# Side-chain replacements in a nanobody designed against ribosomal protein uL18

Target, bacterial large ribosomal subunit protein uL18: MKSKPTTTNELRKRRHARVRATVKGTAERPRLAVFRSNRFISVQLIDDTVGKTIVASHGREFKGSQSVQARAVGSAIAKAAKAKGITAVVFDRGGYRYGGQVKVLADTAREGGLTF

Starting nanobody, numbered sequentially along the chain: QVQLVESGGGSVQAGGSLRLSCAASGTTSDVDAYGWFRQAPGKEREGVAALEWDGSRTYYADSVKGRFTVSLDNAKNTVYLQMNSLKPEDTALYYCAASLRLTDRLLNPEVYSYWGQGTQVTVSA

Folding the sequences together gives this model.
């Protein structure tokens, strides 16, 4: 396999890793990283200094459209963060603007008490 | 890279109005927020007004609330600052700025990555 061409998935992972190097979270102000697929939107709260995901919320846990998932995930991650004493985060939308669903997630997390 | 060019500055009498424009070009899809800042001679640069990329959240310094309005025309990639009821203390060099980060601290210049060259506003008594 070492002589095989690099896959599309490997190229995406390399691009994503390079984007993440420019946005860093800490234990006190972790990175709120948004991920999306064709079917789901999800979020992780990450301490980049030790490479640890503190909490996560995945859209598959909620029924409905990605807009409904964005609201549910935003609320869930804010609640989980506050339970761990975290109120300030660094928002990471993946280096480019998504449609209104990423904004819905962000607004809902703010309504839940997170500051960016 | 994002480039920002301000225009619309000038001289007006107290009580007058001006509308500043900021034309944004380049990788504007990367911008999460735009802000207006000002700096009078001998003073620190201060945040005046800001808005998030979709215009849904706006931020104003207490000194300009009710007099200034920030807005965005996404079709033209142009940010506006409507300044009404101008006072001599509004005299300053006004800067447009763009942030690549979505944050609640949009009146803080530290969160902005790109800056225009500024446009002068002078308000005479």
């Amino acid at each position: 396999m070492k002589s095989k061409p690099t896959t599309t998935n490997e190229l995406r992972k390399r691009r994503h890793a390079r984007v993440r190097a420019t946005v860093k979270g800490t234990a006190e102000r972790p990175r709120l990283a948004v991920f999306r697929s064709n079917r789901f939107i999800s979020v992780q709260l990450i301490d980049d200094t030790v490479g640890k995901t503190i909490v996560a919320s995945h859209g598959r846990e909620f029924k409905g459209s990605q807009s409904v998932q964005a609201r549910a995930v935003g609320s869930a991650i804010a609640k989980a963060a506050k339970a761990k004493g975290i109120t300030a985060v660094v928002f990471d939308r993946g280096g480019y603007r998504y449609g209104g669903q990423v904004k819905v997630l962000a607004d809902t997390a703010r309504e839940g008490g997170l500051t960016f | 890279q994002v480039q920002l060019v301000e225009s619309g500055g000038g001289s007006v009498q107290a009580g007058g109005s001006l509308r500043l424009s900021c034309a944004a070009s380049g990788t504007t899809s990367d911008v999460d927020a735009y802000g207006w800042f000002r700096q009078a001679p001998g003073k620190e640069r201060e945040g005046v007004a800001a808005l998030e990329w979709d215009g849904s959240r706006t931020y104003y310094a207490d000194s300009v609330k009710g007099r200034f309005t920030v807005s965005l025309d996404n079709a033209k990639n142009t940010v506006y600052l409507q300044m009404n009821s101008l006072k001599p203390e509004d005299t300053a060099l006004y800067y447009c700025a763009a942030s690549l980060r979505l944050t609640d601290r949009l009146l803080n210049p530290e969160v902005y990555s790109y800056w225009g060259q500024g446009t002068q506003v002078t308000v005479s008594a």

All structures and changes in binding described here come from computation, not measurement.

## Step 1: tryptophan in place of Leu102

This replacement in the nanobody's CDR3 is predicted to bind far worse than the starting design, which remains the running best. Leu102 rests against the target's Phe91, Arg110 and Phe116. The variant cannot be placed reliably on the target, which suggests that tryptophan is too bulky for this largely hydrophobic site.

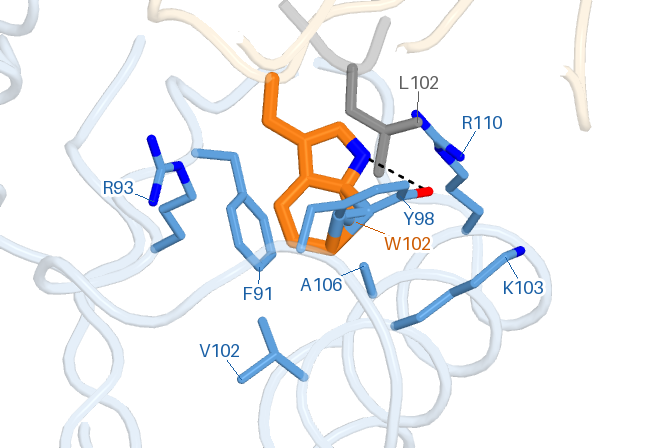
Tryptophan (orange) in place of Leu102 (gray), with target residues including Phe91, Tyr98 and Arg110 in blue. Only one of the repeated predictions is pictured each time, with dashes for its possible hydrogen bonds; a bond that most other predictions lack is treated as absent in the text.

## Step 2: tyrosines in place of Asp32 and Arg101

Predicted affinity is much lower, and the pair is dropped. In CDR1, Asp32 forms a salt bridge with target Arg93 that neutral tyrosine cannot reproduce. In CDR3, Arg101 lies near target Arg29, and any relief of their repulsion evidently fails to compensate. No dependable complex emerges, and either replacement could be responsible.

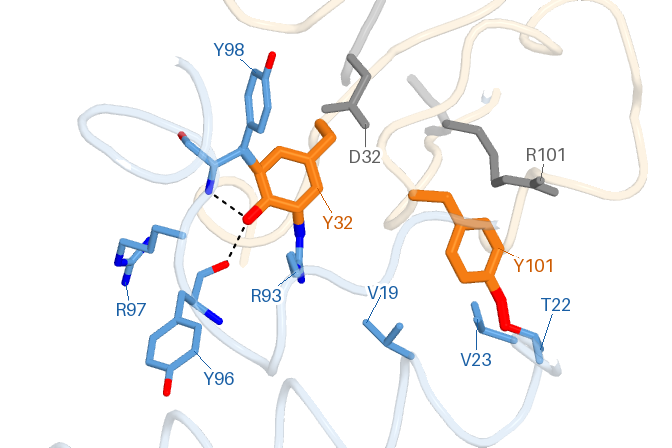
Tyrosines in place of Asp32 and Arg101, with target Thr22, Val23 and Arg93.

## Step 3: threonine in place of Asp104

This single replacement is expected to hurt greatly and is not kept. Asp104, in CDR3, makes a salt bridge with target Arg110 and hydrogen bonds to the backbone of target Phe116. The variant's placement is uncertain, but losing the carboxylate is the likely cause, since threonine cannot pair with arginine's charge.

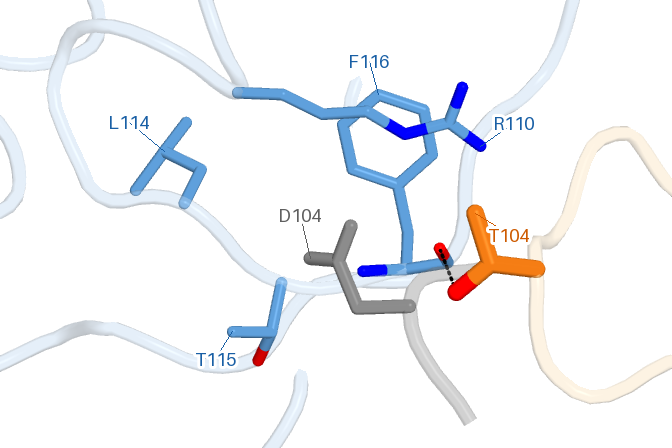
Threonine in place of Asp104, with target Arg110, Thr115 and Phe116.

## Step 4: serines in place of Glu52 and Thr103

The variant is predicted to bind much worse and is discarded. Glu52, in CDR2, supplies another salt bridge to target Arg110, while Thr103 hydrogen bonds to the target's Phe116 backbone. Serine preserves threonine's hydroxyl but not glutamate's charge, so position 52 is the likelier culprit, although no trustworthy binding geometry is available.

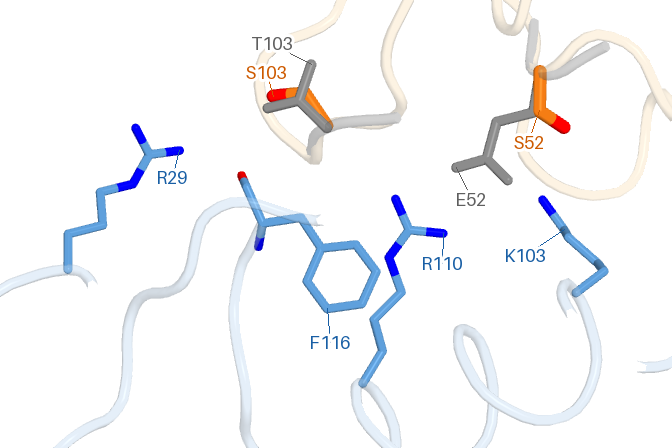
Serines in place of Glu52 and Thr103, laid onto the earlier pose, with target Arg110 and Phe116.

## Step 5: phenylalanine in place of Tyr59 and lysine in place of Arg101

Together these are expected to reduce affinity, so the starting design stands. Tyr59, in CDR2, only grazes target Arg110, and lysine retains the positive charge near target Arg29. The variant has no well-defined position on the target, and the old contacts do not explain the loss.

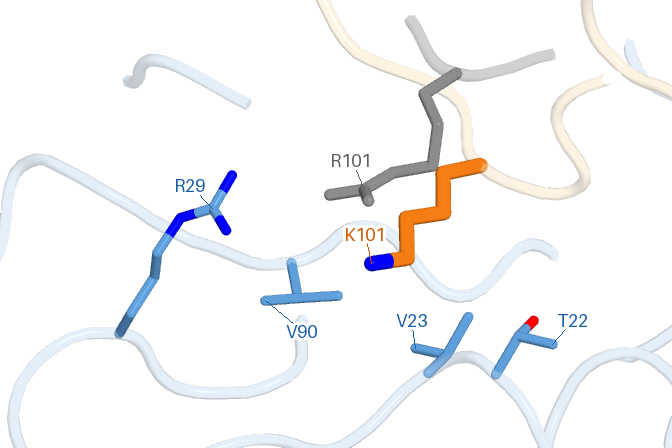
Lysine in place of Arg101, with target Thr22, Val23 and Arg29.

## Step 6: valine in place of Leu102 and serine in place of Thr103

This design is predicted to bind better and becomes the running best. Val102 keeps leucine's contacts with target Phe91 and Phe116 but meets Tyr98 instead of Arg110. Ser103 preserves the hydrogen bond to the target's Phe116 backbone. A compact aliphatic group may fit well among the three aromatic rings, though neither replacement can be credited alone.

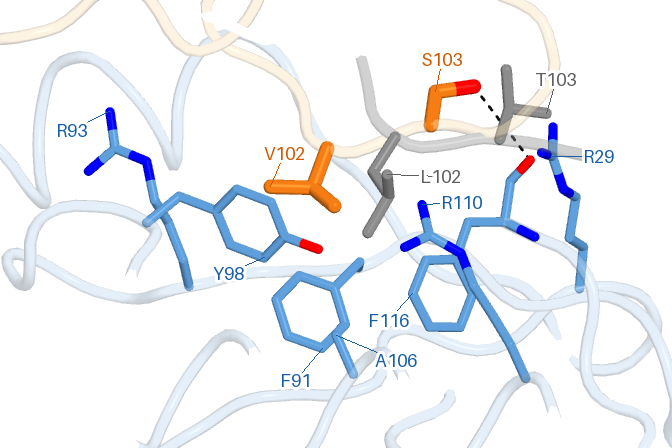
Valine in place of Leu102 and serine in place of Thr103, with target Phe91, Tyr98 and Phe116.

## Step 7: glutamine in place of Ser29, methionine in place of Glu52 and glutamate in place of Leu100

Predicted affinity is lower, and none of the three is kept. Gln29 gains a backbone hydrogen bond to target Arg97. Glu100 gives up leucine's contact with target Thr22 but adds a salt bridge to Arg18 and a backbone hydrogen bond to Arg93.

Met52, however, leans on target Tyr98 and forfeits the salt bridges that Glu52 makes with Lys103 and Arg110 in the running best. The nanobody's Asp54 and Ser56 also lose their bonds to Lys103. These CDR2 losses plausibly outweigh the gains.

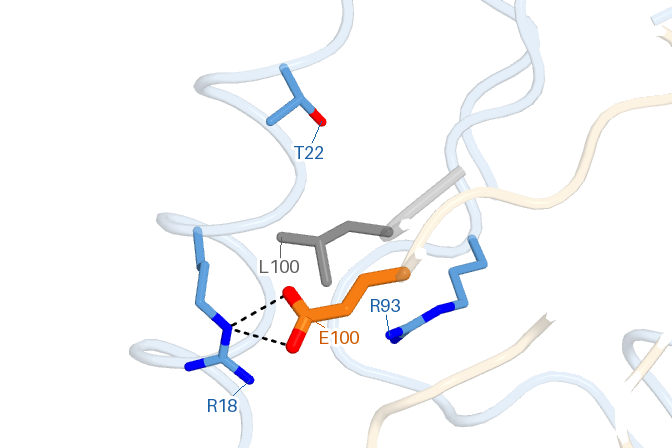
Glutamate in place of Leu100, with target Arg18, Thr22 and Arg93.

## Step 8: aspartate in place of Glu52 and aspartate in place of Ser113

The pair is expected to hurt and is set aside. Asp52 keeps the charge but loses both salt bridges and merely brushes target Tyr98, suggesting that glutamate's extra length matters. Asp113, in CDR3, presses closer to target Thr22 than serine does, while the nanobody's Arg101 loses its contact there.

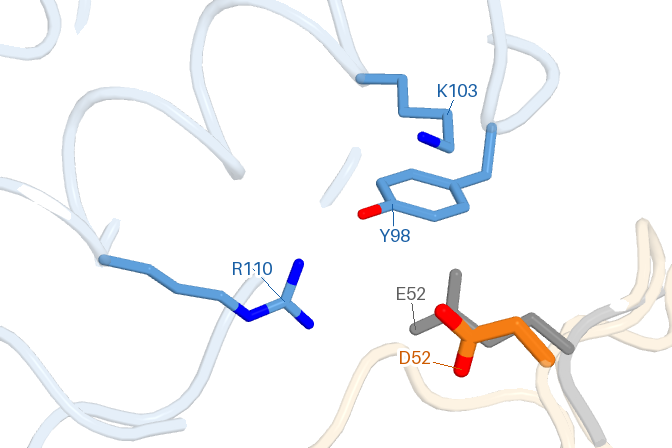
Aspartate in place of Glu52, with target Tyr98, Lys103 and Arg110.

## Step 9: glutamate in place of Asp54 and isoleucine in place of Arg101

Affinity is predicted to fall sharply, leaving the running best unchanged. Glu54 touches target Gly99 and Lys103 without aspartate's salt bridge, and the nanobody's Glu52 also loses its bridge to Lys103. Ile101 retains only target Val23, whereas arginine reaches Thr22 too. Removing the like charge near target Arg29 apparently cannot offset these losses.

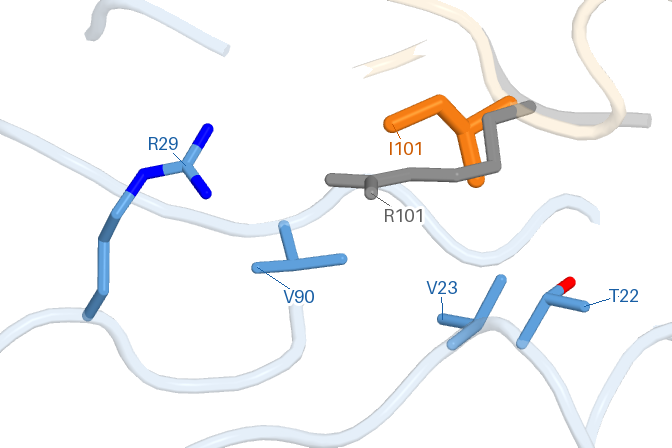
Isoleucine in place of Arg101, with target Thr22, Val23 and Arg29.

## Step 10: isoleucine in place of Asp54 and tyrosine in place of Val102

The resulting nanobody is predicted to bind far worse and is not carried forward. Isoleucine cannot form the salt bridge to target Lys103, and tyrosine puts a ring where valine nestles among target Phe91, Tyr98 and Phe116. The complex is too uncertain to inspect, but crowding would agree with the tryptophan result.

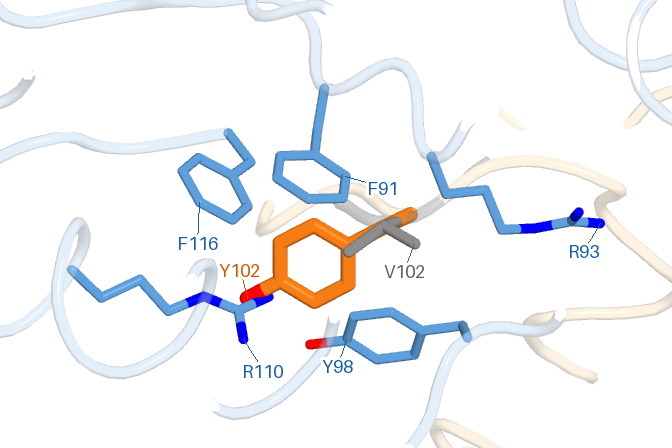
Tyrosine in place of Val102, laid onto the earlier pose, with target Phe91, Tyr98 and Phe116.

## Step 11: serine in place of Asp30, asparagine in place of Asp54 and methionine in place of Tyr59

This combination is expected to reduce affinity greatly and is dropped. Ser30 keeps the backbone hydrogen bond to target Arg93 but loses the salt bridge to Arg18. Asn54 only skims target Tyr98 and Lys103, and Met59 makes no lasting contact. The nanobody's Glu52 and Ser56 also release Lys103. Shedding several charge pairs at once is probably costly on so basic a surface.

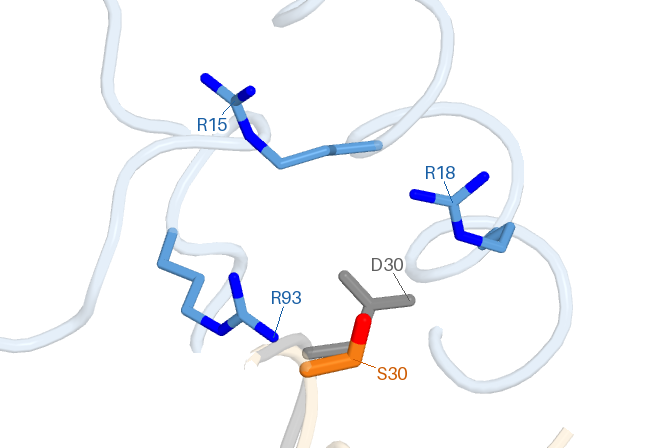
Serine in place of Asp30, with target Arg15, Arg18 and Arg93.

## Step 12: glutamine in place of Asp54, lysine in place of Arg101 and isoleucine in place of Val102

Predicted affinity is higher, and all three enter the running best. Ile102 meets the same three target rings as valine and may fill the space more fully. Lys101 keeps target Thr22 and Val23 and adds a hydrogen bond to the Thr22 backbone.

Gln54 has no persistent contact, and both salt bridges to target Lys103 disappear, so they are evidently dispensable here. The nanobody's Trp53 shifts from target Arg97 and the Tyr98 backbone to Gly99 and Lys103, perhaps compensating. The individual contributions cannot be separated.

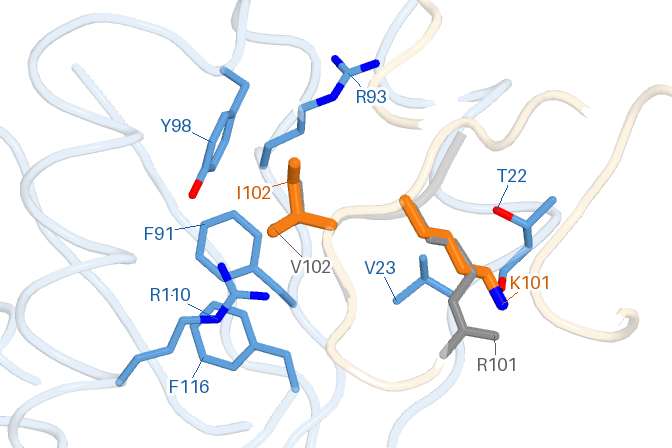
Lysine in place of Arg101 and isoleucine in place of Val102, with target Thr22, Val23, Phe91, Tyr98 and Phe116.

## Step 13: threonine in place of Glu52 and asparagine in place of Ser103

These replacements are expected to hurt severely and are not retained. Ser103 makes only slight contact with the target in the running best, whereas Glu52 still pairs with target Arg110. No reliable arrangement is found, but losing that bridge would fit the other results at position 52.

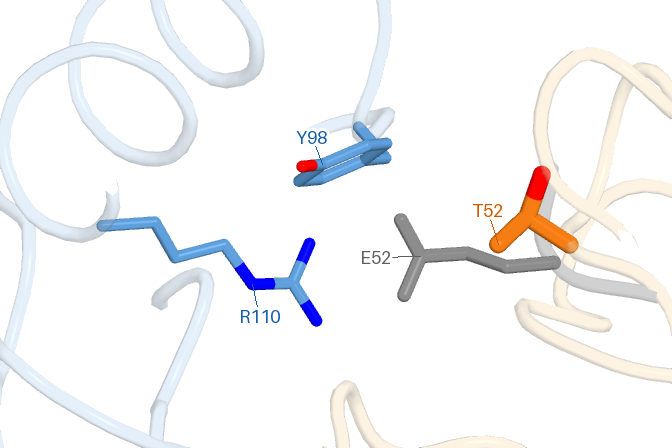
Threonine in place of Glu52, laid onto the earlier pose, with target Tyr98 and Arg110.

## Step 14: tyrosine in place of Arg57

Predicted affinity is far lower, so arginine stays. Arg57, in CDR2, lies against target Arg110 despite their like charges. Arginine side chains can stack, and this contact may be more useful than it looks, but the variant's uncertain placement leaves the cause open.

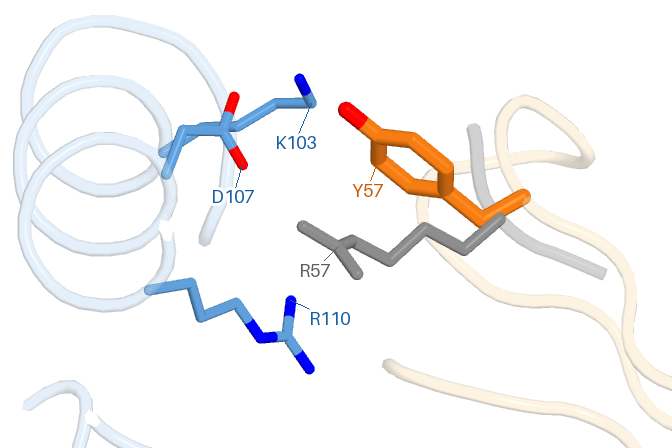
Tyrosine in place of Arg57, laid onto the earlier pose, with target Asp107 and Arg110.

## Step 15: aspartate in place of Ser29, serine in place of Asp30 and tyrosine in place of Asp104

The variant is predicted to bind far worse and is discarded. Ser29 has only marginal contact with target Arg97, but Asp30 and Asp104 form salt bridges with target Arg18 and Arg110, respectively. No credible complex results. Removing Asp104 may be enough to explain this, as step 3 suggests.

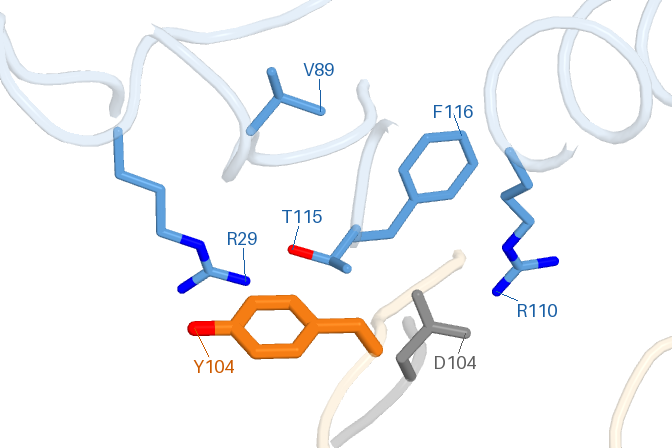
Tyrosine in place of Asp104, laid onto the earlier pose, with target Arg110 and Phe116.

## Step 16: arginine in place of Lys101

Restoring arginine is expected to enhance affinity, and the replacement is kept. Like lysine, it lies against target Thr22 and Val23 and hydrogen bonds to the Thr22 backbone. The only new feature is a like charge near target Arg29, so the contacts do not account for the gain.

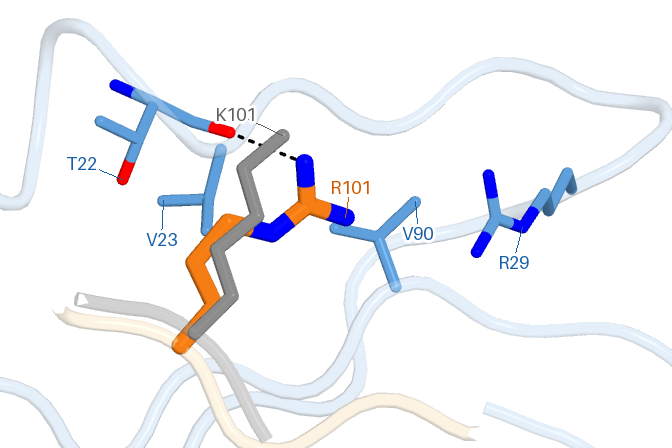
Arginine in place of Lys101, with target Thr22, Val23 and Arg29.

## The final design

The best design overall comes from step 16. It differs from the start by Gln54, Ile102 and Ser103 and is predicted to bind far better, with a confidently modelled interface.

Final sequence: QVQLVESGGGSVQAGGSLRLSCAASGTTSDVDAYGWFRQAPGKEREGVAALEWQGSRTYYADSVKGRFTVSLDNAKNTVYLQMNSLKPEDTALYYCAASLRISDRLLNPEVYSYWGQGTQVTVSA

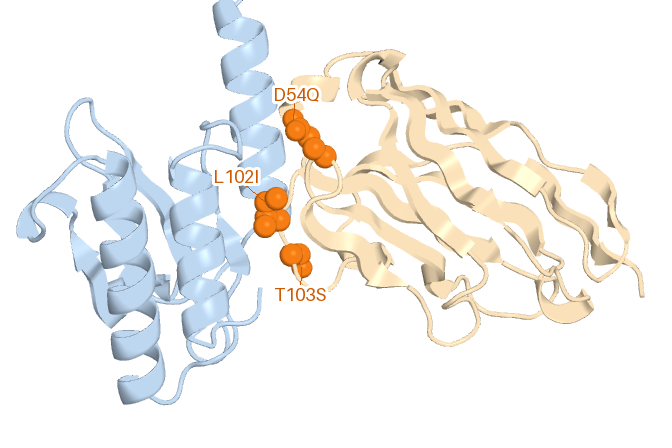
The final complex, with the target in pale blue, the nanobody in pale orange and side chains differing from the start as orange spheres.

## What uL18 wants from a binder

The predictions favor acidic side chains facing the target's arginines. The nanobody's Asp104 and Glu52 both engage target Arg110, while Asp30 pairs with target Arg18 and Arg97, and Asp32 with target Arg93. The evidence is most direct for Asp104, since the others change only in combinations.

At nanobody position 102, the predictions favor a branched aliphatic residue, isoleucine in the best design, against target Phe91, Tyr98 and Phe116. A small hydroxyl side chain at position 103 bonds to the target's Phe116 backbone. Trp53 covers target Tyr98, Gly99 and Lys103, and position 54 need not be acidic.

The predictions disfavor aromatic rings at nanobody position 102, shortening or neutralizing Glu52, and losing Asp104. They also argue against removing arginines merely because the target is basic: arginine is preferred to tyrosine at position 57 and to lysine at position 101, despite nearby like charges.